# Designing an antibody Fv against lipoprotein NlpI

The target is lipoprotein NlpI from Gammaproteobacteria, possibly one domain of it: MIFSQALAIRPDMPEVFNYLGIYLTQAGNFDAAYEAFDSVLELDPTYNYAHLNRGIALYYGGRAKLAAR

The starting Fv, with heavy (H:) and light (L:) chains each numbered sequentially: VH: QVQLVQSGAEVKKPGSSVKVSCKASGGSSTFRAFPISWVRQAPGQGLEWMGGIILLVDATNYAQKFQGRVTITADESTSTAYMELSSLRSEDTAVYYCARHRLSGDDHVWGQGTTVTVSS VL: DIQMTQSPSSVSTSVGDRVTITCRASQDTFYRLAWYQQKPGKAPKLLIYDATNLASGVPSRFSGSGSGTDFTLTISTLQPEDFATYYCQQRLQYPLTFGGGTKVDIK

Structure prediction before any mutation:
């Protein structure tokens, strides 16, 4: 996967997952963004904005699913 | 400390294409990790986001208005991003900026701008 | 697309005045909003990121507030170098749209 290049260099850095999650949010891929922010929180449960960012992905992911009905 | 230096002003005819370069200096190891965005500003008008590229995740994104006419690329070996706009019209006359930024945070750097004039 | 409505479009004011500029988003952008300053013939300069955070080297008279859909940039005591045009930008979703701008001019 595209992200795998960064993981091959720094697999234990929450910063990499955070960047991916923000990009996926911007691109509207909210389910994948949620997963990326989960990875941030697994590595650092206190990472700044990570809980909020995951919540944003969930919020917009829910709205997208409702709109598709 | 990072600087973005853009290519020089261009005068183009309607129907032609322009390719603007944006070279980053002073941070070579981070070039692929930072998004490069392209923003334009027509005379007397506001800022308009055109699109961007992130080499780290092999992603490009374009505003719908420019989809099909704009191509954003980058060359990591020279730390240079490019924006090419085709099928030029007079309303494409503008200053074109590149900007490098983190996806989050205050690490924002703008190029000096490139004036593109489209006239007969 | 998220539309950003910025007001006022212009303000005539004096050195020392307090200036307030607002930006409204068509949908929730949470904290993902930036403010920029632009002087004629120059590239924009980041003032505020993530709605409230002051960028490096920006004077403390600038502040950002708000979240969600309503955001405010405040200049507490206007200085001569602050006459410029100001833009907000949402950074939640592509396209990363700007507000229409607010020109701050000398009275």
């Amino acid at each position: 996967m595209i992200f795998s290049q960064a993981l091959a260099i720094r697999p234990d850095m929450p910063e990499v997952f955070n960047y991916l999650g923000i990009y996926l949010t911007q691109a509207g891929n909210f389910d994948a963004a949620y997963e990326a922010f989960d990875s941030v929180l697994e590595l650092d449960p206190t990472y700044n904005y990570a809980h909020l960012n995951r919540g944003i992905a969930l919020y917009y992911g829910g709205r997208a699913k409702l709109a598709a009905r | 400390q990072v600087q973005l230096v853009q290519s020089g002003a261009e005068v183009k005819k309607p129907g032609s294409s322009v390719k603007v370069s944006c070279k980053a200096s002073g941070g070579s190891s981070t070039f692929r990790a930072f998004p490069i965005s392209w923003v334009r500003q027509a005379p007397g008008q506001g800022l308009e986001w055109m699109g961007g590229i992130i080499l780290l995740v092999d992603a490009t994104n374009y505003a719908q208005k420019f989809q099909g006419r704009v191509t954003i690329t980058a060359d990591e070996s020279t730390s240079t991003a490019y924006m090419e706009l085709s099928s030029l019209r007079s309303e494409d006359t503008a200053v074109y900026y590149c900007a490098r930024h983190r996806l989050s945070g205050d690490d924002h750097v703008w190029g000096q701008g490139t004036t593109v004039t489209v006239s007969s | 697309d998220i539309q950003m409505t910025q007001s006022p479009s212009s303000v005539s004011t004096s050195v020392g005045d307090r200036v307030t500029i607002t930006c409204r988003a068509s949908q929730d952008t949470f904290y993902r909003l930036a403010w920029y300053q632009q002087k004629p013939g120059k590239a924009p300069k980041l003032l505020i990121y993530d709605a409230t955070n002051l960028a490096s080297g920006v004077p403390s008279r600038f502040s950002g507030s708000g979240s969600g859909t309503d955001f405010t940039l405040t200049i507490s005591t206007l200085q001569p170098e602050d006459f410029a045009t100001y833009y907000c930008q949402q950074r939640l979703q592509y396209p990363l749209t700007f507000g229409g701008g607010t020109k701050v001019d000398i009275k």

All structures and effects here come from prediction, and none is confirmed by experiment.

## Trial 1

With H:p.Arg102Leu, L:p.Tyr94Lys and L:p.Leu96Phe, predicted binding is greatly reduced, and the starting design remains the template. In the template, H:Arg102 hydrogen-bonds to target Tyr19, which a leucine side chain cannot do. L:Tyr94 lies against target Tyr23, Gln26 and Ala27 and hydrogen-bonds to Gln26, a residue L:Leu96 only grazes. The variant cannot be placed reliably, so its contacts are unknown.

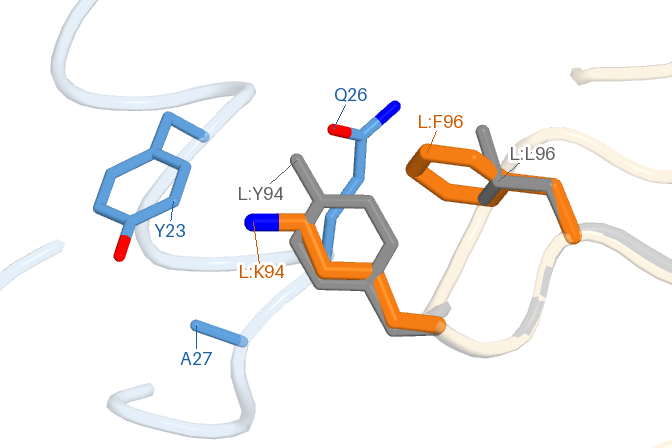
L:p.Tyr94Lys and L:p.Leu96Phe are overlaid on the template's pose near target Tyr23, Gln26 and Ala27, with old side chains gray, new ones orange and target residues blue. These views use one predicted model apiece and draw its polar contacts as dashes; the discussion ignores those that don't recur across predictions.

## Trial 2

H:p.Arg32His and L:p.Phe30Met make the Fv much less likely to bind, by the model, and leave its position uncertain. H:Arg32 has no lasting contact to lose, whereas L:Phe30 rests on target Ile56, Tyr59 and Tyr60. Flexible methionine may cover this patch less well than a flat ring.

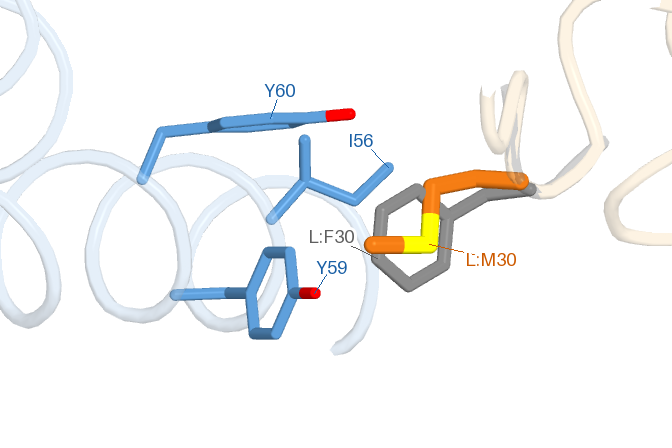
L:p.Phe30Met is shown with target Ile56, Tyr59 and Tyr60.

## Trial 3

Combining H:p.Arg102Thr, L:p.Tyr31Glu and L:p.Arg32Pro sharply reduces predicted binding, and no dependable pose emerges. The template's L:Tyr31 packs against target Tyr49, Leu52 and Ile56 and hydrogen-bonds to Asn53. Glutamate brings charge to this largely nonpolar surface. Threonine may also be too short to reach target Tyr19, and proline may distort CDR-L1, although L:Arg32 itself makes little contact.

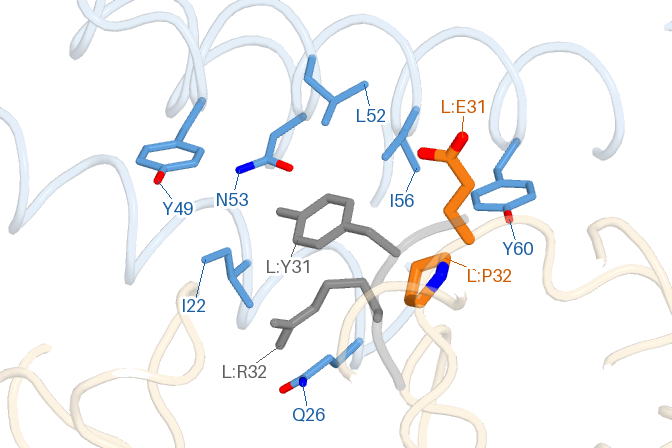
L:p.Tyr31Glu and L:p.Arg32Pro appear with target Ile22, Gln26, Tyr49, Leu52, Asn53, Ile56 and Tyr60.

## Trial 4

After H:p.Leu103His and L:p.Tyr31Asn, predicted binding is far below the template's. H:Leu103 sits against target Tyr19, Ile22 and Tyr23, a hydrophobic face that may suit histidine poorly. Asparagine can hydrogen-bond but lacks the broad ring of L:Tyr31. The variant's placement is too uncertain to test either explanation.

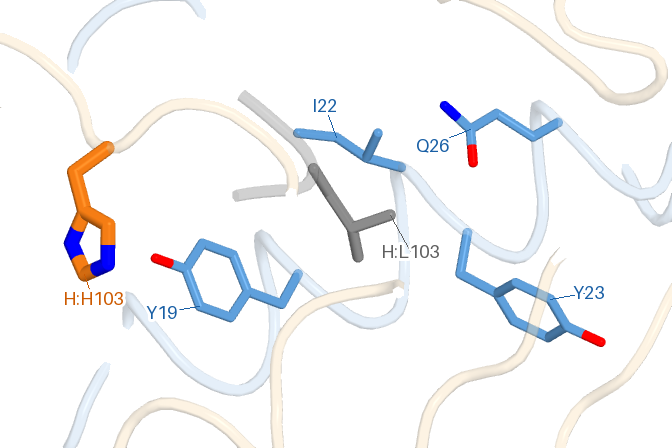
H:p.Leu103His is superimposed on the template's pose beside target Tyr19, Ile22, Tyr23 and Gln26.

## Trial 5

H:p.Asn61Val with H:p.Leu103Arg leaves the Fv far less likely to bind, by the model, again without a trustworthy pose. H:Asn61 only brushes target Tyr23, so suspicion falls more on exchanging the well-packed H:Leu103 for a long, charged residue.

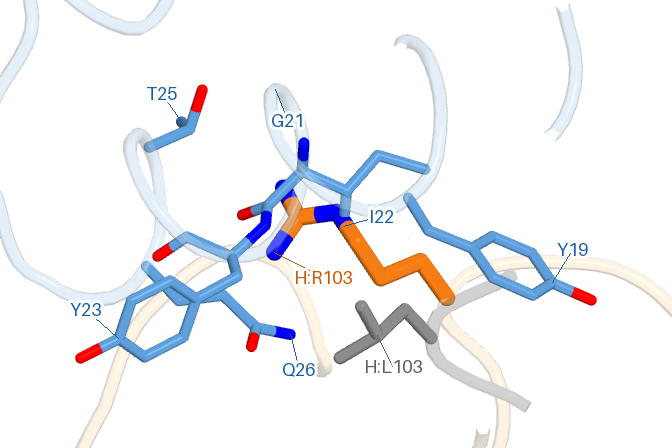
H:p.Leu103Arg is laid onto the template's pose near target Tyr19, Gly21, Ile22, Tyr23, Thr25 and Gln26.

## Trial 6

The pair L:p.Leu92Asn and L:p.Gln93Phe greatly reduces predicted binding, and the model finds no convincing arrangement. L:Leu92 packs against target Tyr60, a job less suited to polar asparagine. L:Gln93 skims target Thr25, Gln26, Phe30 and Tyr60, where a rigid ring may fit awkwardly.

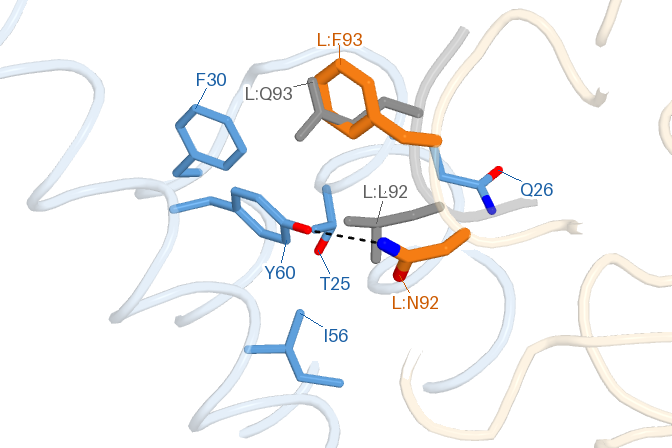
L:p.Leu92Asn and L:p.Gln93Phe are drawn with target Thr25, Gln26, Phe30, Ile56 and Tyr60.

## Trial 7

Predicted binding is again much reduced with H:p.Asp58Tyr and L:p.Tyr31Thr, so the starting design stays the template. Position H:58, which touches target Ile2, gains bulk. Threonine keeps a hydroxyl at L:31 but probably cannot span target Tyr49, Leu52 and Asn53. With no reliable pose, both remain conjectures.

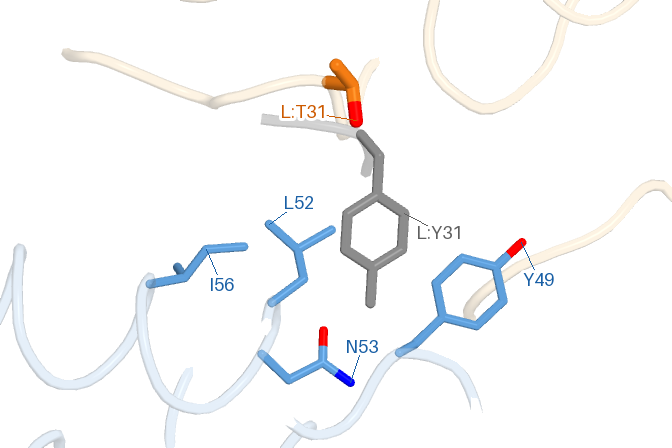
L:p.Tyr31Thr is shown beside target Tyr49, Leu52, Asn53 and Ile56.

## Trial 8

With L:p.Arg32Gln and L:p.Gln93Met, predicted binding is improved, and this variant becomes the template. L:Met93 packs against target Phe30 and Tyr60, which glutamine only skimmed. A flexible, nonpolar side chain suits such aromatic neighbours and plausibly helps, though it is not tested alone. Position L:32 stays marginal, now brushing target Asn53. Target Tyr23 gains H:Pro35 as a partner but loses H:Ala59 and L:Tyr94.

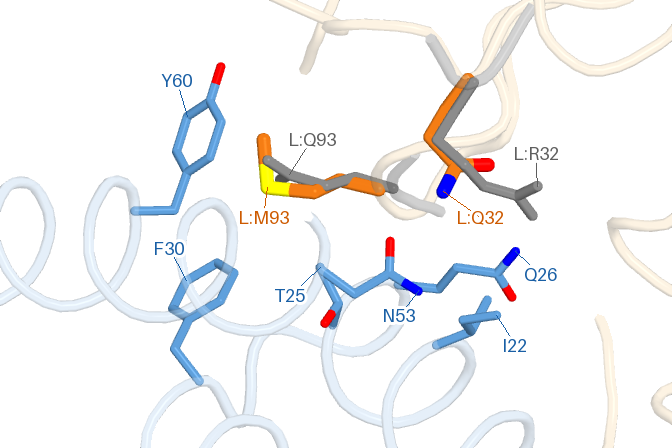
L:p.Arg32Gln and L:p.Gln93Met appear among target Ile22, Thr25, Gln26, Phe30, Asn53 and Tyr60.

## Trial 9

L:p.Asp28Ser and L:p.Arg91Gln make the Fv more likely to bind, by the model, and both enter the template. The contacts do not explain why. Position L:28 loses its backbone hydrogen bond to target Tyr60, while L:91 keeps its backbone bond to target Gln26.

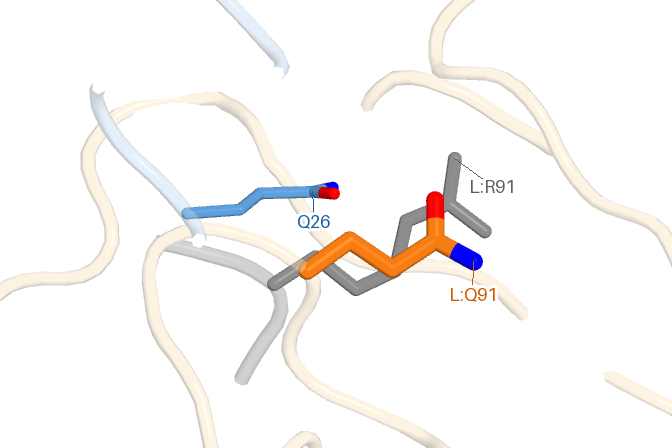
L:p.Arg91Gln is shown next to target Gln26.

## Trial 10

H:p.Leu103Arg returns alongside L:p.Tyr94Leu, and predicted binding is greatly reduced. Arginine lies against target Tyr49, whereas the template's leucine meets Ile22. The pose shifts, with H:Pro35 moving from target Tyr23 to Tyr19. L:Leu94 preserves the backbone bond to target Gln26 and adds packing on Ala27. As in trial 5, arginine is the likelier cause, but it is not isolated.

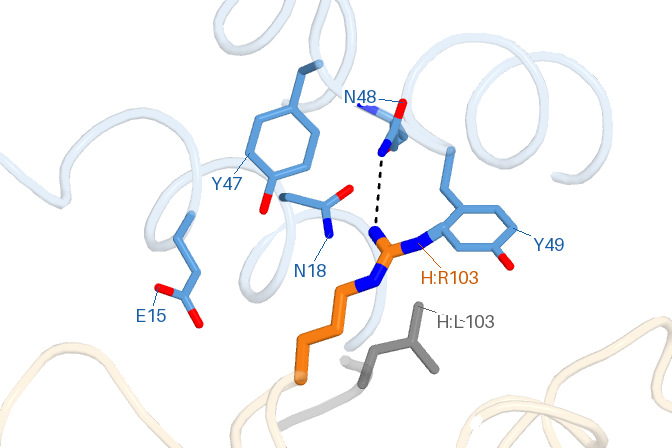
H:p.Leu103Arg is shown with the template laid onto the new pose, near target Glu15, Asn18, Tyr47, Asn48 and Tyr49.

## Trial 11

H:p.Ser104Met, L:p.Gln32Arg and L:p.Tyr94His together improve predicted binding and give a new template. Serine only grazes target Tyr19, but the longer H:Met104 makes a nonpolar contact with target Met13. L:His94 keeps the backbone bond to target Gln26 and packs against Tyr23, Gln26 and Ala27. Target Tyr23 also regains H:Ala59 and forms a hydrogen bond with H:Asn61. The restored L:Arg32 hardly meets target Ile22, so the gain probably arises elsewhere.

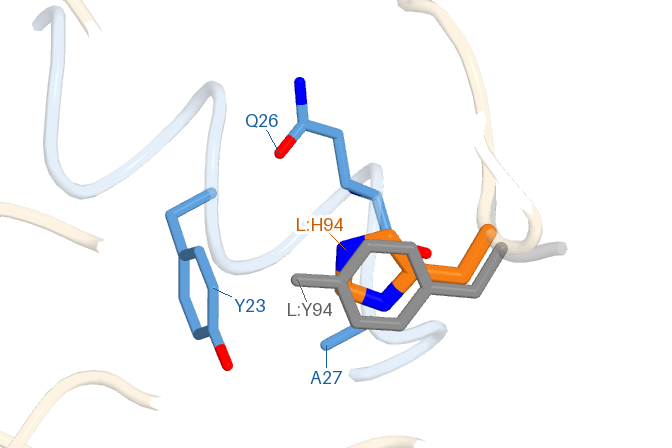
L:p.Tyr94His is drawn with target Tyr23, Gln26 and Ala27.

## Trial 12

With H:p.Asn61Trp, L:p.Tyr31Val and L:p.Met93His, the Fv is much less likely to bind, by the model. H:Trp61 still touches target Ala27 but lacks the hydrogen bond to Tyr23, which also loses H:Ala59 and L:His94. Small L:Val31 keeps none of tyrosine's contacts. L:His93 retains target Tyr60 but trades Phe30 for Gln26. Any of these losses could contribute.

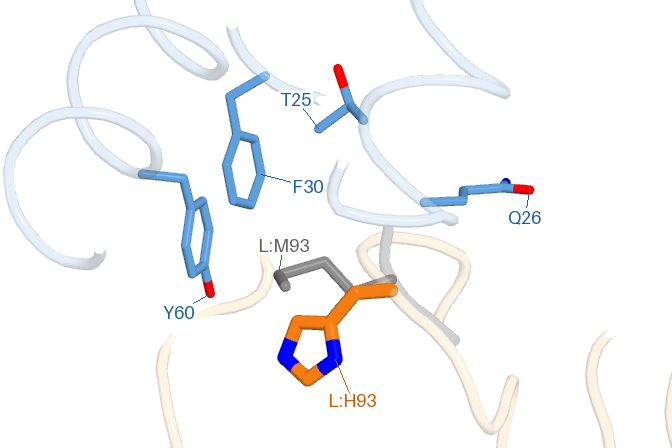
L:p.Met93His appears with target Thr25, Gln26, Phe30 and Tyr60.

## Trial 13

H:p.Thr30Leu and L:p.Arg32Trp reduce predicted binding. H:Leu30 comes only faintly into contact with target Ile9 and Arg10. L:Trp32 packs against target Ile22, Thr25, Asn53 and Ile56, far exceeding arginine's light touch, yet H:Leu103 leaves target Tyr19. Added packing in one place need not improve the whole interface.

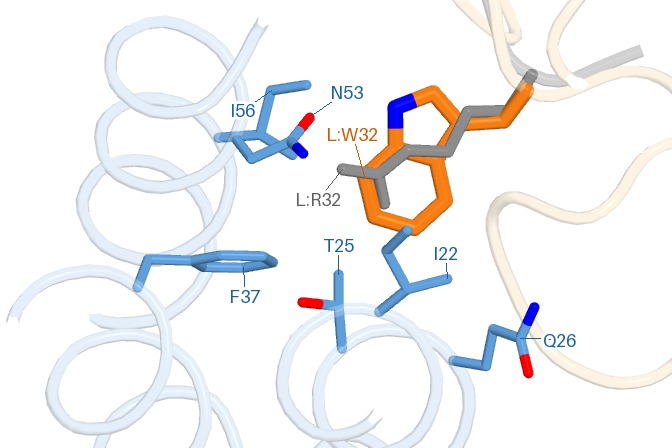
L:p.Arg32Trp is shown among target Ile22, Thr25, Gln26, Phe37, Asn53 and Ile56.

## Trial 14

Predicted binding is also reduced by H:p.Ile53Met with L:p.Arg32Val. Position H:53 still only grazes target Tyr23, and L:Val32 makes no stable contact. Elsewhere, H:Gly52 and L:Ser28 gain backbone bonds to target Tyr23 and Tyr60, respectively. These may not offset the loss of H:Asn61's hydrogen bond and of packing by H:Leu103 on target Tyr19 and L:Tyr31 on target Asn53.

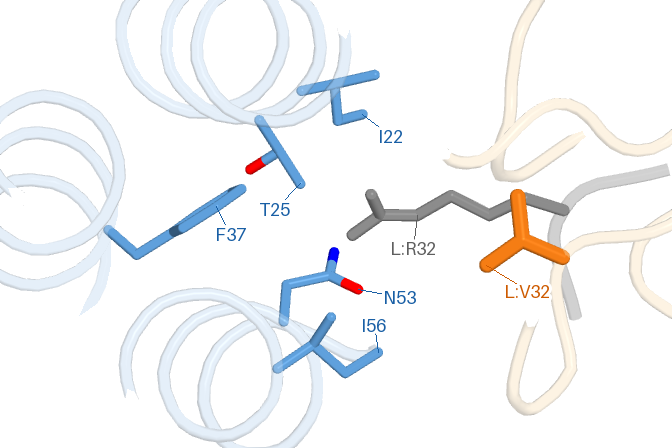
L:p.Arg32Val is drawn near target Ile22, Thr25, Phe37, Asn53 and Ile56.

## Trial 15

H:p.Ile53Leu, H:p.Ile54Ser and L:p.Tyr31Trp greatly reduce predicted binding. Positions H:53 and H:54 stay beside target Tyr23, but H:Ala59 and H:Asn61 lose hold of it. L:Trp31 packs against target Leu52 and Ile56, giving up Tyr49 and the hydrogen bond to Asn53. This suggests that an aromatic ring alone does not replace tyrosine, although the heavy-chain changes may share responsibility.

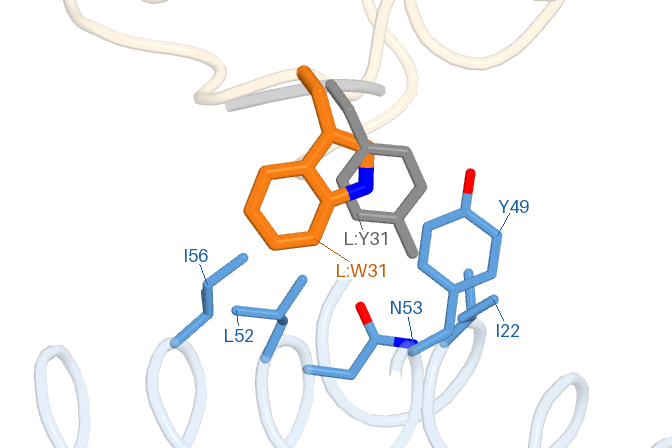
L:p.Tyr31Trp appears with target Ile22, Tyr49, Leu52, Asn53 and Ile56.

## The final design and what the target wants

The best design is the template from trial 11: VH: QVQLVQSGAEVKKPGSSVKVSCKASGGSSTFRAFPISWVRQAPGQGLEWMGGIILLVDATNYAQKFQGRVTITADESTSTAYMELSSLRSEDTAVYYCARHRLMGDDHVWGQGTTVTVSS VL: DIQMTQSPSSVSTSVGDRVTITCRASQSTFYRLAWYQQKPGKAPKLLIYDATNLASGVPSRFSGSGSGTDFTLTISTLQPEDFATYYCQQQLMHPLTFGGGTKVDIK

It carries H:p.Ser104Met, L:p.Asp28Ser, L:p.Arg91Gln, L:p.Gln93Met and L:p.Tyr94His. Its predicted binding is greatly improved over the start, with moderate confidence in the interface.

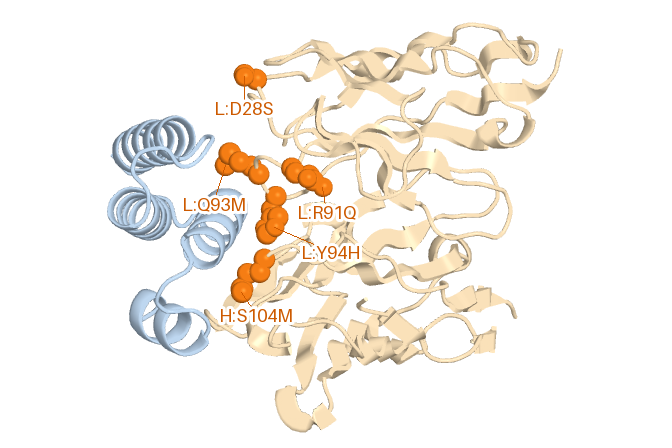
The final complex shows the target in pale blue, the binder in pale orange and side chains that differ from the start as orange spheres.

The predictions favor nonpolar cover for the target's exposed helical side chains, supported by well-placed hydrogen bonds. Target Tyr23 is surrounded by H:Pro35, H:Ile54, H:Val57, H:Ala59 and L:His94, with H:Asn61 as its polar partner. Target Tyr19 takes a hydrogen bond from H:Arg102 and packing from H:Leu103, while H:Met104 reaches target Met13.

On the light chain, they favor tyrosine at L:31, whose ring and hydroxyl suit target Tyr49, Leu52 and Asn53. Hydrophobic L:Phe30, L:Leu92 and L:Met93 together cover target Ile56, Tyr60 and Phe30, and the backbones of L:91 and L:94 hold target Gln26.

The predictions weigh against replacing L:Tyr31 or H:Arg102, putting polar or charged residues at H:103, and using proline, tryptophan or valine at L:32. Since every trial combines changes, these preferences remain inferences.